Side-chain swaps in a nanobody against an actinomycete carrier domain

The target was a carrier domain-containing protein from Actinomycetes, and the sequence used may be just one domain of it. The site lay across helices and adjoining loops, with both hydrophobic and acidic side chains.

Target: MENVTSVLDATLRAKIKSLVCEALRAEPGTVTLTSHFVDDHAADSLQFIDVLTSIERECDVLIDPQEMSRMTTLGGIYAVVAEAR

Starting nanobody: QVQLVESGGGLVQAGGSLKVSCAASGRTSSIWAMAWFRQAPGKEREFVSGILWNVISEYADSVKGRFTISRDNTKNTVSLQMDSLKPEDTAVYYCAASTLRYVSLPRPEDYNYWGQGTQVTVSS

A model of the two together, with the target as the first chain:
């Protein structure tokens, strides 16, 4: 994984993690850079859409639908957001 | 505009397997979700399975464990592998696609493109 966490400031990374945890109903300590939203957190389609729309709204980015396969982990979300800015 | 064409339907004996496929053409990069619905004679159309991108899939309880949906975004196809088929699976199977960002996979109202359907018949 590229070190994309250094591209986003810590405040933005914390905000993104908070949005993900809220959408997934997941305890923050269980959501890591590599934990998989579907496999490790049992995300359903509405929860995944909530993650995407929350990120777009709060980070003021427009995410290309083709990036969805990369947004199944927190680290992937960081990478996609960093590239969209 | 998106166009959907189903294929692979047919007649199969109970306990058998069949794979139906749906090819999407047109503005396919705007498709958030694809799904299979089915309608038997005299019944309401019902959700079978749907997939958000190629990431998250959902199944109706009646087919869970027997059917598998998959989506190949590079070929713009969605497929439904149907194993352990039962006579009650007999129906016209419709492919559906949604360009809506807030699609609920089981809700037919959230799909704005539909195929013409392919017949699946399961004989006892």
């Amino acid at each position: 994984m590229e070190n994309v966490t250094s591209v986003l400031d810590a405040t933005l990374r914390a905000k993104i993690k908070s949005l993900v945890c809220e959408a997934l109903r997941a305890e923050p300590g269980t959501v890591t850079l590599t934990s998989h939203f579907v496999d490790d957190h049992a995300a359903d389609s509405l929860q995944f859409i909530d993650v995407l729309t929350s990120i777009e709204r709060e980070c003021d980015v427009l995410i290309d639908p083709q990036e969805m396969s990369r947004m199944t982990t927190l680290g992937g979300i960081y990478a996609v957001v960093a590239e969209a800015r | 505009q998106v166009q959907l064409v189903e294929s692979g339907g047919g007649l199969v004996q109970a306990g058998g397997s069949l794979k139906v496929s749906c090819a999407a053409s047109g503005r396919t990069s705007s498709i958030w979700a694809m799904a299979w619905f089915r309608q038997a004679p005299g019944k309401e159309r019902e959700f079978v399975s749907g997939i958000l991108w190629n990431v998250i899939s959902e199944y109706a309880d009646s087919v869970k464990g027997r059917f598998t949906i998959s989506r190949d975004n590079t070929k713009n196809t969605v497929s439904l592998q149907m194993d352990s088929l039962k006579p009650e699976d007999t129906a016209v199977y419709y492919c559906a696609a949604s360009t809506l960002r807030y699609v609920s996979l089981p809700r037919p109202e959230d799909y704005n493109y539909w195929g013409q359907g392919t017949q699946v018949t399961v004989s006892s």

Numbering runs sequentially along each chain, not by an antibody scheme. Every structure and binding verdict here came from computation, not experiment. Each candidate was built on the current lead and compared with it, beginning with the starting nanobody, which had no reliable pose on the target.

The first candidate combined R101Y and L105I in CDR3, where neither old residue had contacts that could be assigned. It came out behind in the prediction and was dropped. Its pose was also uncertain, leaving no structural explanation.

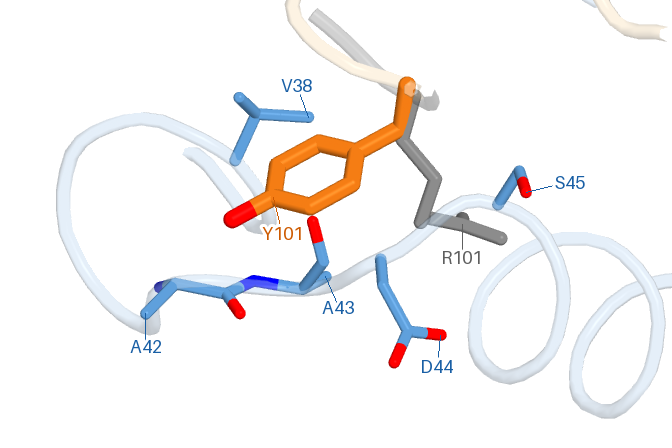
R101Y near target Val38, Asp44 and Ser45, with the old binder laid onto the new pose (old side chain gray, new orange, target blue). These views use one predicted model apiece and draw its polar contacts as dashes; a bond that most other predictions lack is treated as absent in the text.

Next came S30R in CDR1, W53N in CDR2 and V103L in CDR3, again with no known contacts beforehand. These were predicted to improve binding, and the candidate became the current lead. A defined pose appeared: Arg30 grazed target Asp64 and Pro65, Asn53 hydrogen-bonded to the Pro65 backbone and packed against Met68, and Leu103 lay on Ile49. A small amide suits an exposed backbone and leucine suits an aliphatic patch, but no swap could be credited alone.

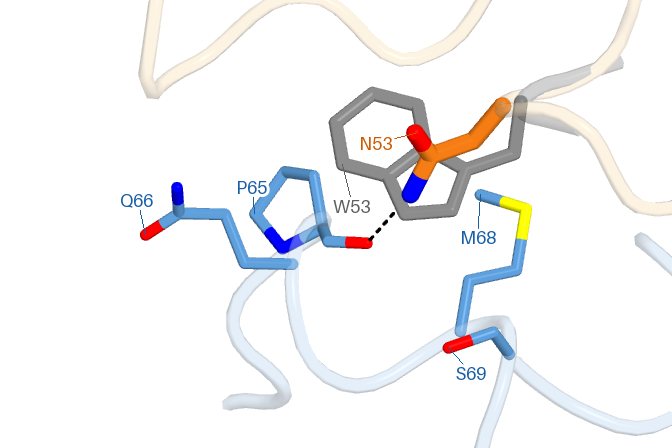
W53N with target Pro65, Gln66, Met68 and Ser69.

L105F replaced a CDR3 leucine resting on target Ser45. The result was a large predicted loss. No dependable pose remained, perhaps because a rigid ring fitted poorly where leucine had sat.

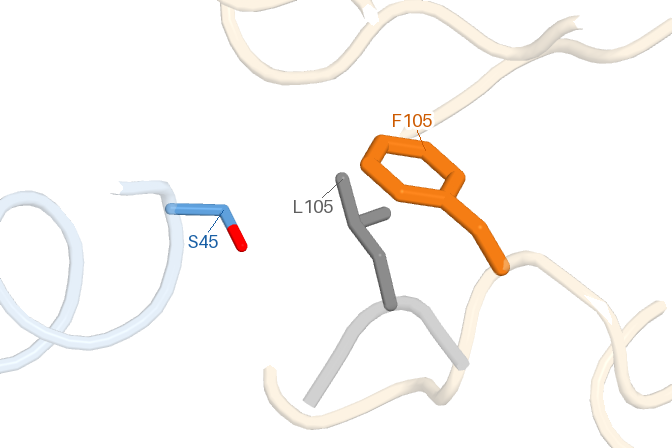
L105F with target Ser45.

I31V and L105R then changed a CDR1 isoleucine that brushed target Pro65 and that same leucine on Ser45. The pair was predicted to impair binding. The model could not place the nanobody reliably, and the swaps' separate effects were unknown.

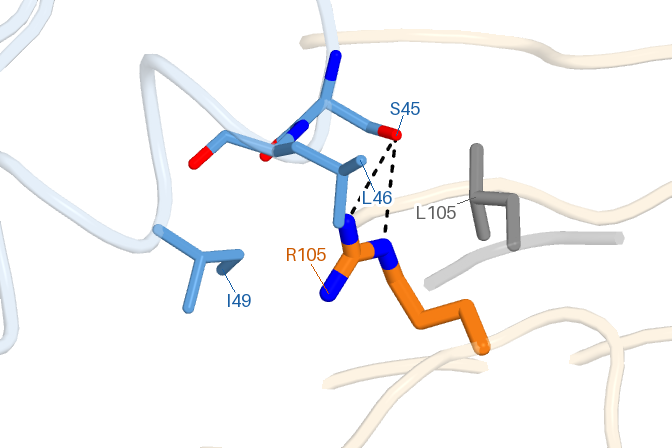
L105R with target Ser45, Leu46 and Ile49.

W32M altered a CDR1 tryptophan packed against target Pro65 and Met68. This candidate came out far ahead in the prediction and took over as the current lead. Met32 kept both partners. Binder Tyr102 moved from target Thr53 to Ile49, while binder Val55 and Arg101 stopped packing on Ser69 and Glu56, respectively. A slimmer, flexible side chain may have let the loops settle better, though the contacts alone did not explain so large a gain.

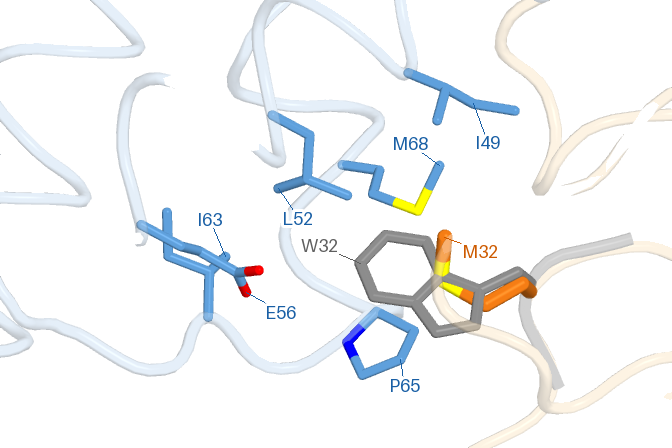
W32M with target residues including Ile49, Pro65 and Met68.

In CDR2, N54D and I56L replaced an asparagine with no lasting contact and an isoleucine lying on target Val38, Asp44, Ser45 and Phe48. Together they were predicted to be beneficial and were carried forward in the current lead. Asp54 just reached Ser69, and Leu56 kept those partners except Phe48. Binder Tyr102 gained packing on target Leu46 and Asp50, which may have outweighed binder Glu58 coming close to the like-charged target Asp44.

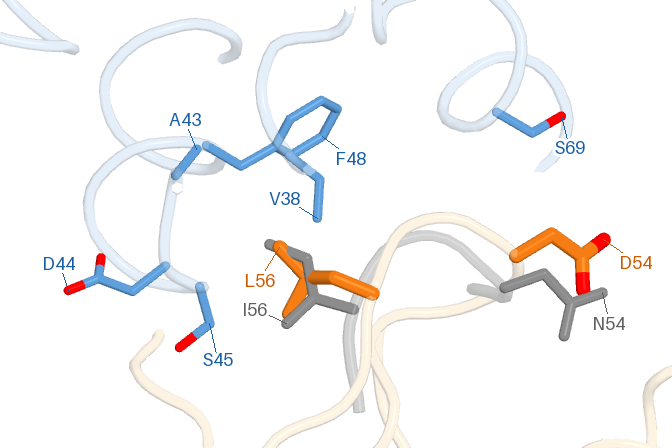
I56L and N54D with target Val38, Asp44, Ser45, Phe48 and Ser69.

L52W enlarged a CDR2 leucine nestled among target Ser45, Phe48, Ile49 and Met68. It was predicted to be highly damaging. The pose became unreliable, plausibly because that mostly hydrophobic spot had no room for an indole.

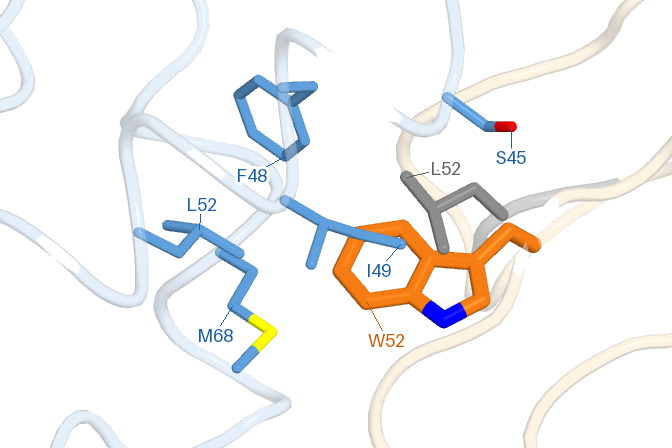
L52W with target Ser45, Phe48, Ile49 and Met68.

L52M, V55L and L56I changed that same leucine, a valine on target Phe48 and Met68, and the leucine on Val38, Asp44 and Ser45. The candidate fell far behind in the prediction, with no trustworthy pose. All the swaps preserved hydrophobicity, which suggests that shape mattered in CDR2 too, though no single one could be blamed.

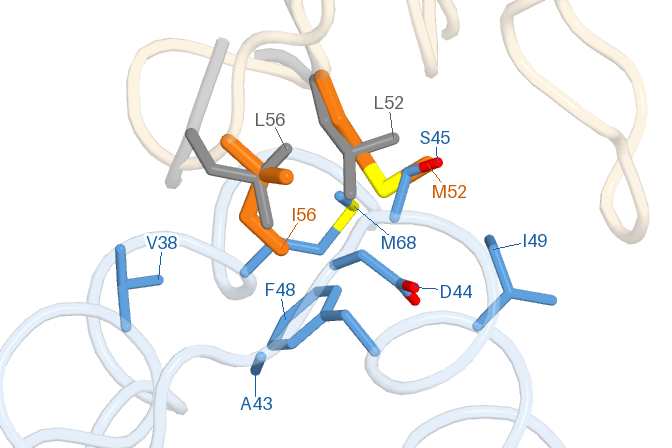
L56I and L52M with target residues including Val38, Ser45, Phe48 and Met68.

R101I replaced a CDR3 arginine that formed a salt bridge with target Glu56 and a hydrogen bond to the Ile63 backbone. The swap was predicted to impair binding severely. The pose was no longer well defined, probably because isoleucine's side chain could supply neither interaction.

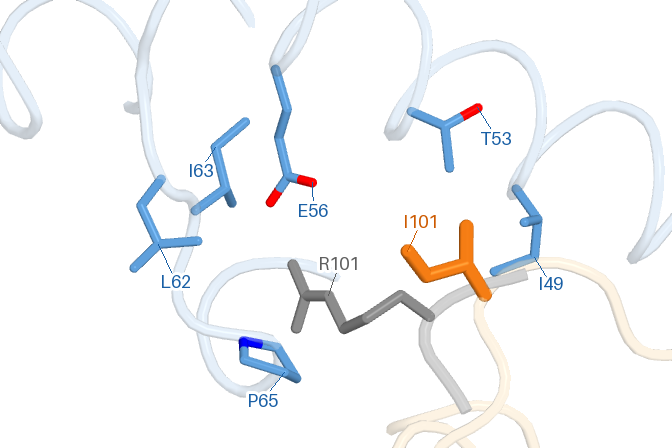
R101I with target residues including Glu56 and Ile63.

Y102N, L103Y and L105Q came together in CDR3. Tyr102 had packed on target Leu46, Ile49 and Asp50 and hydrogen-bonded to Asp50. Leu103 had lain on Ile49, and Leu105 on Ser45, which it also hydrogen-bonded through its backbone. A heavy predicted loss followed. Tyr103 still met Ile49, but Asn102 and Gln105 held no stable contact, and binder Ser104 left target Leu46. New packing by binder Asn53 on Met68 and Val55 on Thr72 apparently could not make up for this.

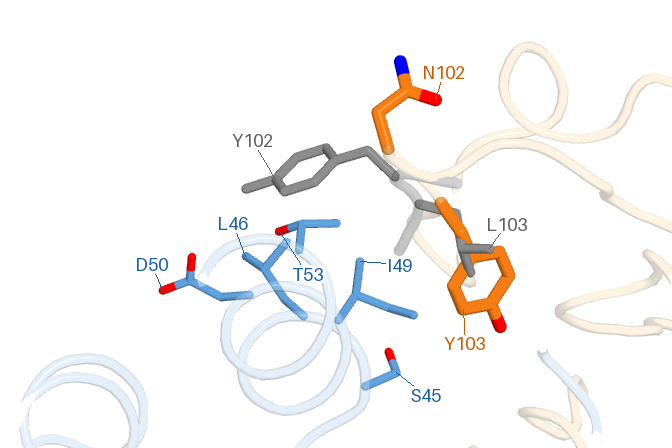
Y102N and L103Y with target Ser45, Leu46, Ile49, Asp50 and Thr53.

L100R and P108R changed CDR3 residues that had no persistent contact with the target. They were predicted to be strongly deleterious, and no reliable pose was found. Contacts did not explain this, though the old residues may have supported the loop's shape.

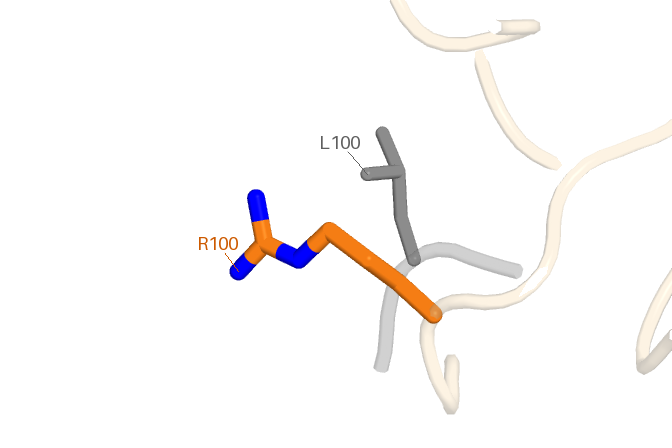
L100R with the variant laid onto the earlier design's pose and no target residue close enough to draw.

D54E and E58D exchanged acidic side chains in CDR2. Asp54 had grazed target Ser69, while Glu58, near Asp44, had hydrogen-bonded to the side chain and backbone of Ser45. This candidate came out far behind in the prediction. Glu54 still grazed Ser69, but Asp58, likely too short, lost steady contact. Binder Tyr102 also let go of target Ile49 and Asp50.

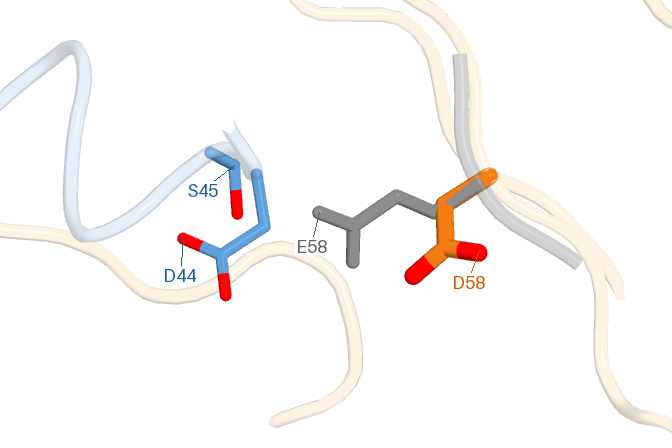
E58D with target Asp44 and Ser45.

L103N put an amide in place of the leucine on target Ile49. The predicted loss was large. Asn103 only skimmed Ser45 and Ile49, and other binder residues shifted: Leu52 left Ile49, Asn53 lost its bond to Pro65, and Tyr102 left Leu46. Binder Arg101, Tyr102 and Ser104 found new contacts with target Pro65, Glu56 and Ser45, respectively, but these seemed a poor trade for hydrophobic cover on Ile49.

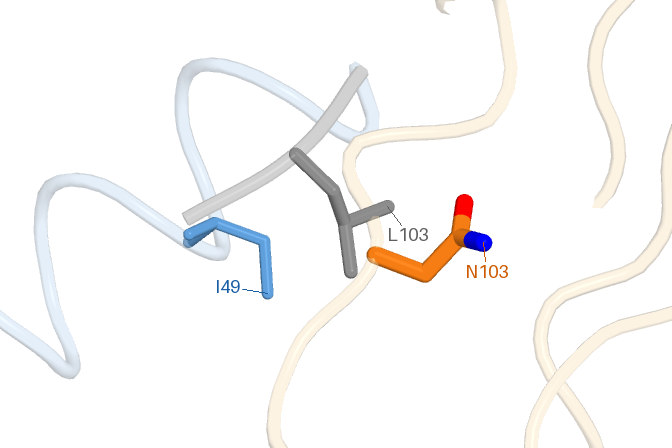
L103N with target Ile49.

E58D alone shortened the glutamate bonded to target Ser45. It was predicted to be very damaging. Asp58 made no lasting contact, and binder Tyr102 again lost Ile49 and Asp50, so this swap was enough to reproduce the losses seen alongside D54E. Reaching Ser45 apparently mattered more than escaping the charge of target Asp44.

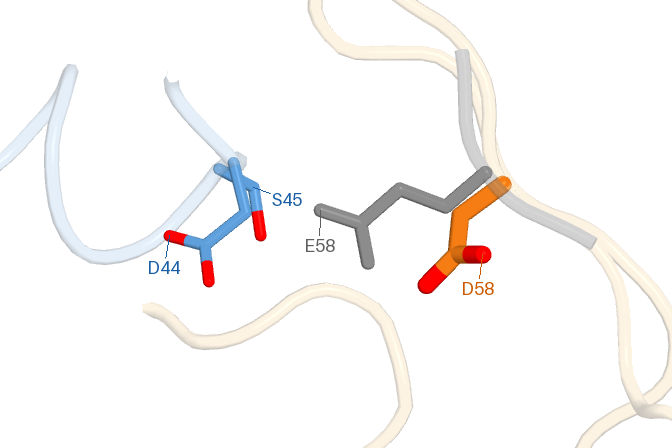
E58D on its own, with target Asp44 and Ser45.

M32W, N53Y and R101K replaced the methionine on target Pro65 and Met68, the asparagine bonded to the Pro65 backbone, and the arginine engaging Glu56 and Ile63. The set was predicted to impair binding greatly. Trp32 spread onto Ile63 and Asp64, Tyr53 packed on Pro65, Gln66 and Met68, and Lys101 kept the salt bridge, but the backbone hydrogen bonds disappeared. Binder Asp54 bonded to Ser69, and Tyr102 traded Leu46 and Asp50 for Thr53. The added bulk may have displaced a better-fitting arrangement.

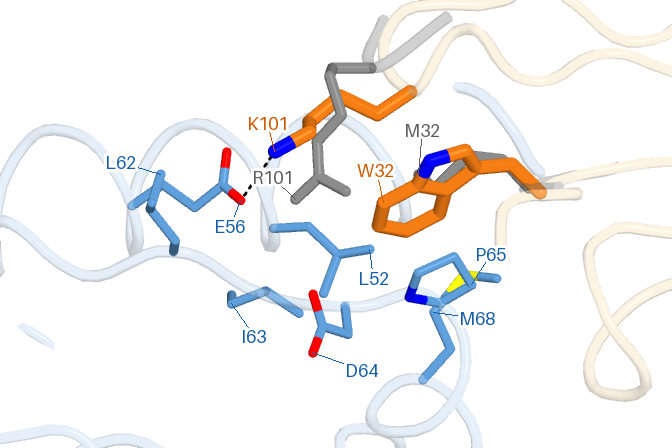
M32W and R101K with target residues including Glu56, Ile63, Pro65 and Met68.

N53W, D54N and L103F changed the residues at the target's Pro65 backbone, Ser69 and Ile49, respectively. The prediction put this candidate far behind. Trp53 packed on Pro65, Gln66 and Met68 without the hydrogen bond, Asn54 lost touch with the target, and Phe103 stayed on Ile49. The missing bond was a plausible cause, though it was not isolated.

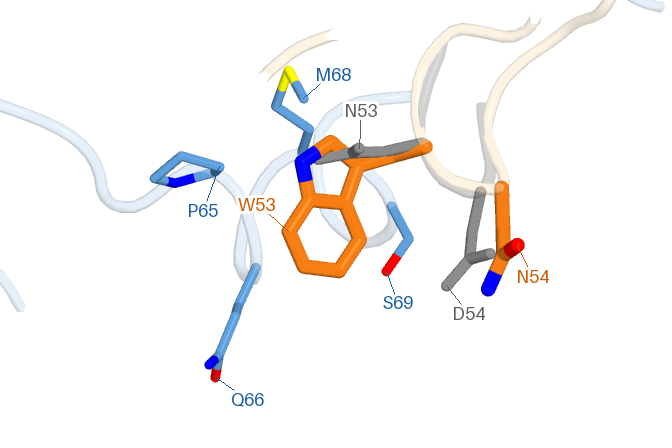
N53W and D54N with target Pro65, Gln66, Met68 and Ser69.

The best design overall was the sixth candidate, carrying S30R, W32M, W53N, N54D, I56L and V103L. It had a confidently modelled interface and came out far ahead of the start in the prediction.

Best design: QVQLVESGGGLVQAGGSLKVSCAASGRTSRIMAMAWFRQAPGKEREFVSGILNDVLSEYADSVKGRFTISRDNTKNTVSLQMDSLKPEDTAVYYCAASTLRYLSLPRPEDYNYWGQGTQVTVSS

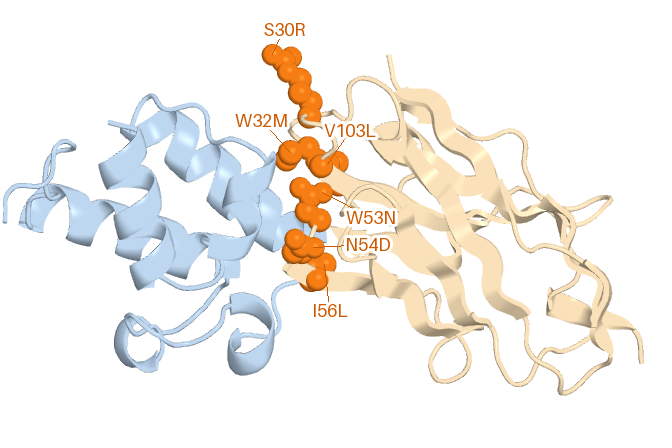
The final complex, with the target pale blue, the binder pale orange and side chains that differ from the start as orange spheres.

For this target, the predictions favored moderately sized hydrophobic side chains: binder Met32 on target Pro65 and Met68, Leu52 and Val55 around Phe48 and Met68, Leu56 by Val38, Leu103 on Ile49, and Leu105 on Ser45. Binder Tyr102 supplied a ring for target Leu46 and Ile49 plus a hydrogen bond to Asp50, with Ser104 also covering Leu46. The favored polar anchors were an arginine at binder position 101 for target Glu56 and the Ile63 backbone, a glutamate at 58 long enough to reach Ser45, and a small amide at 53 for the Pro65 backbone.

The predictions argued most directly against large aromatics at binder positions 32, 52 and 105, a small polar residue at 103, a shorter acid at 58, and an aliphatic replacement at 101. Less certainly, since those swaps came in groups, they also disfavored aromatics at 53 and arginines at 100 and 108.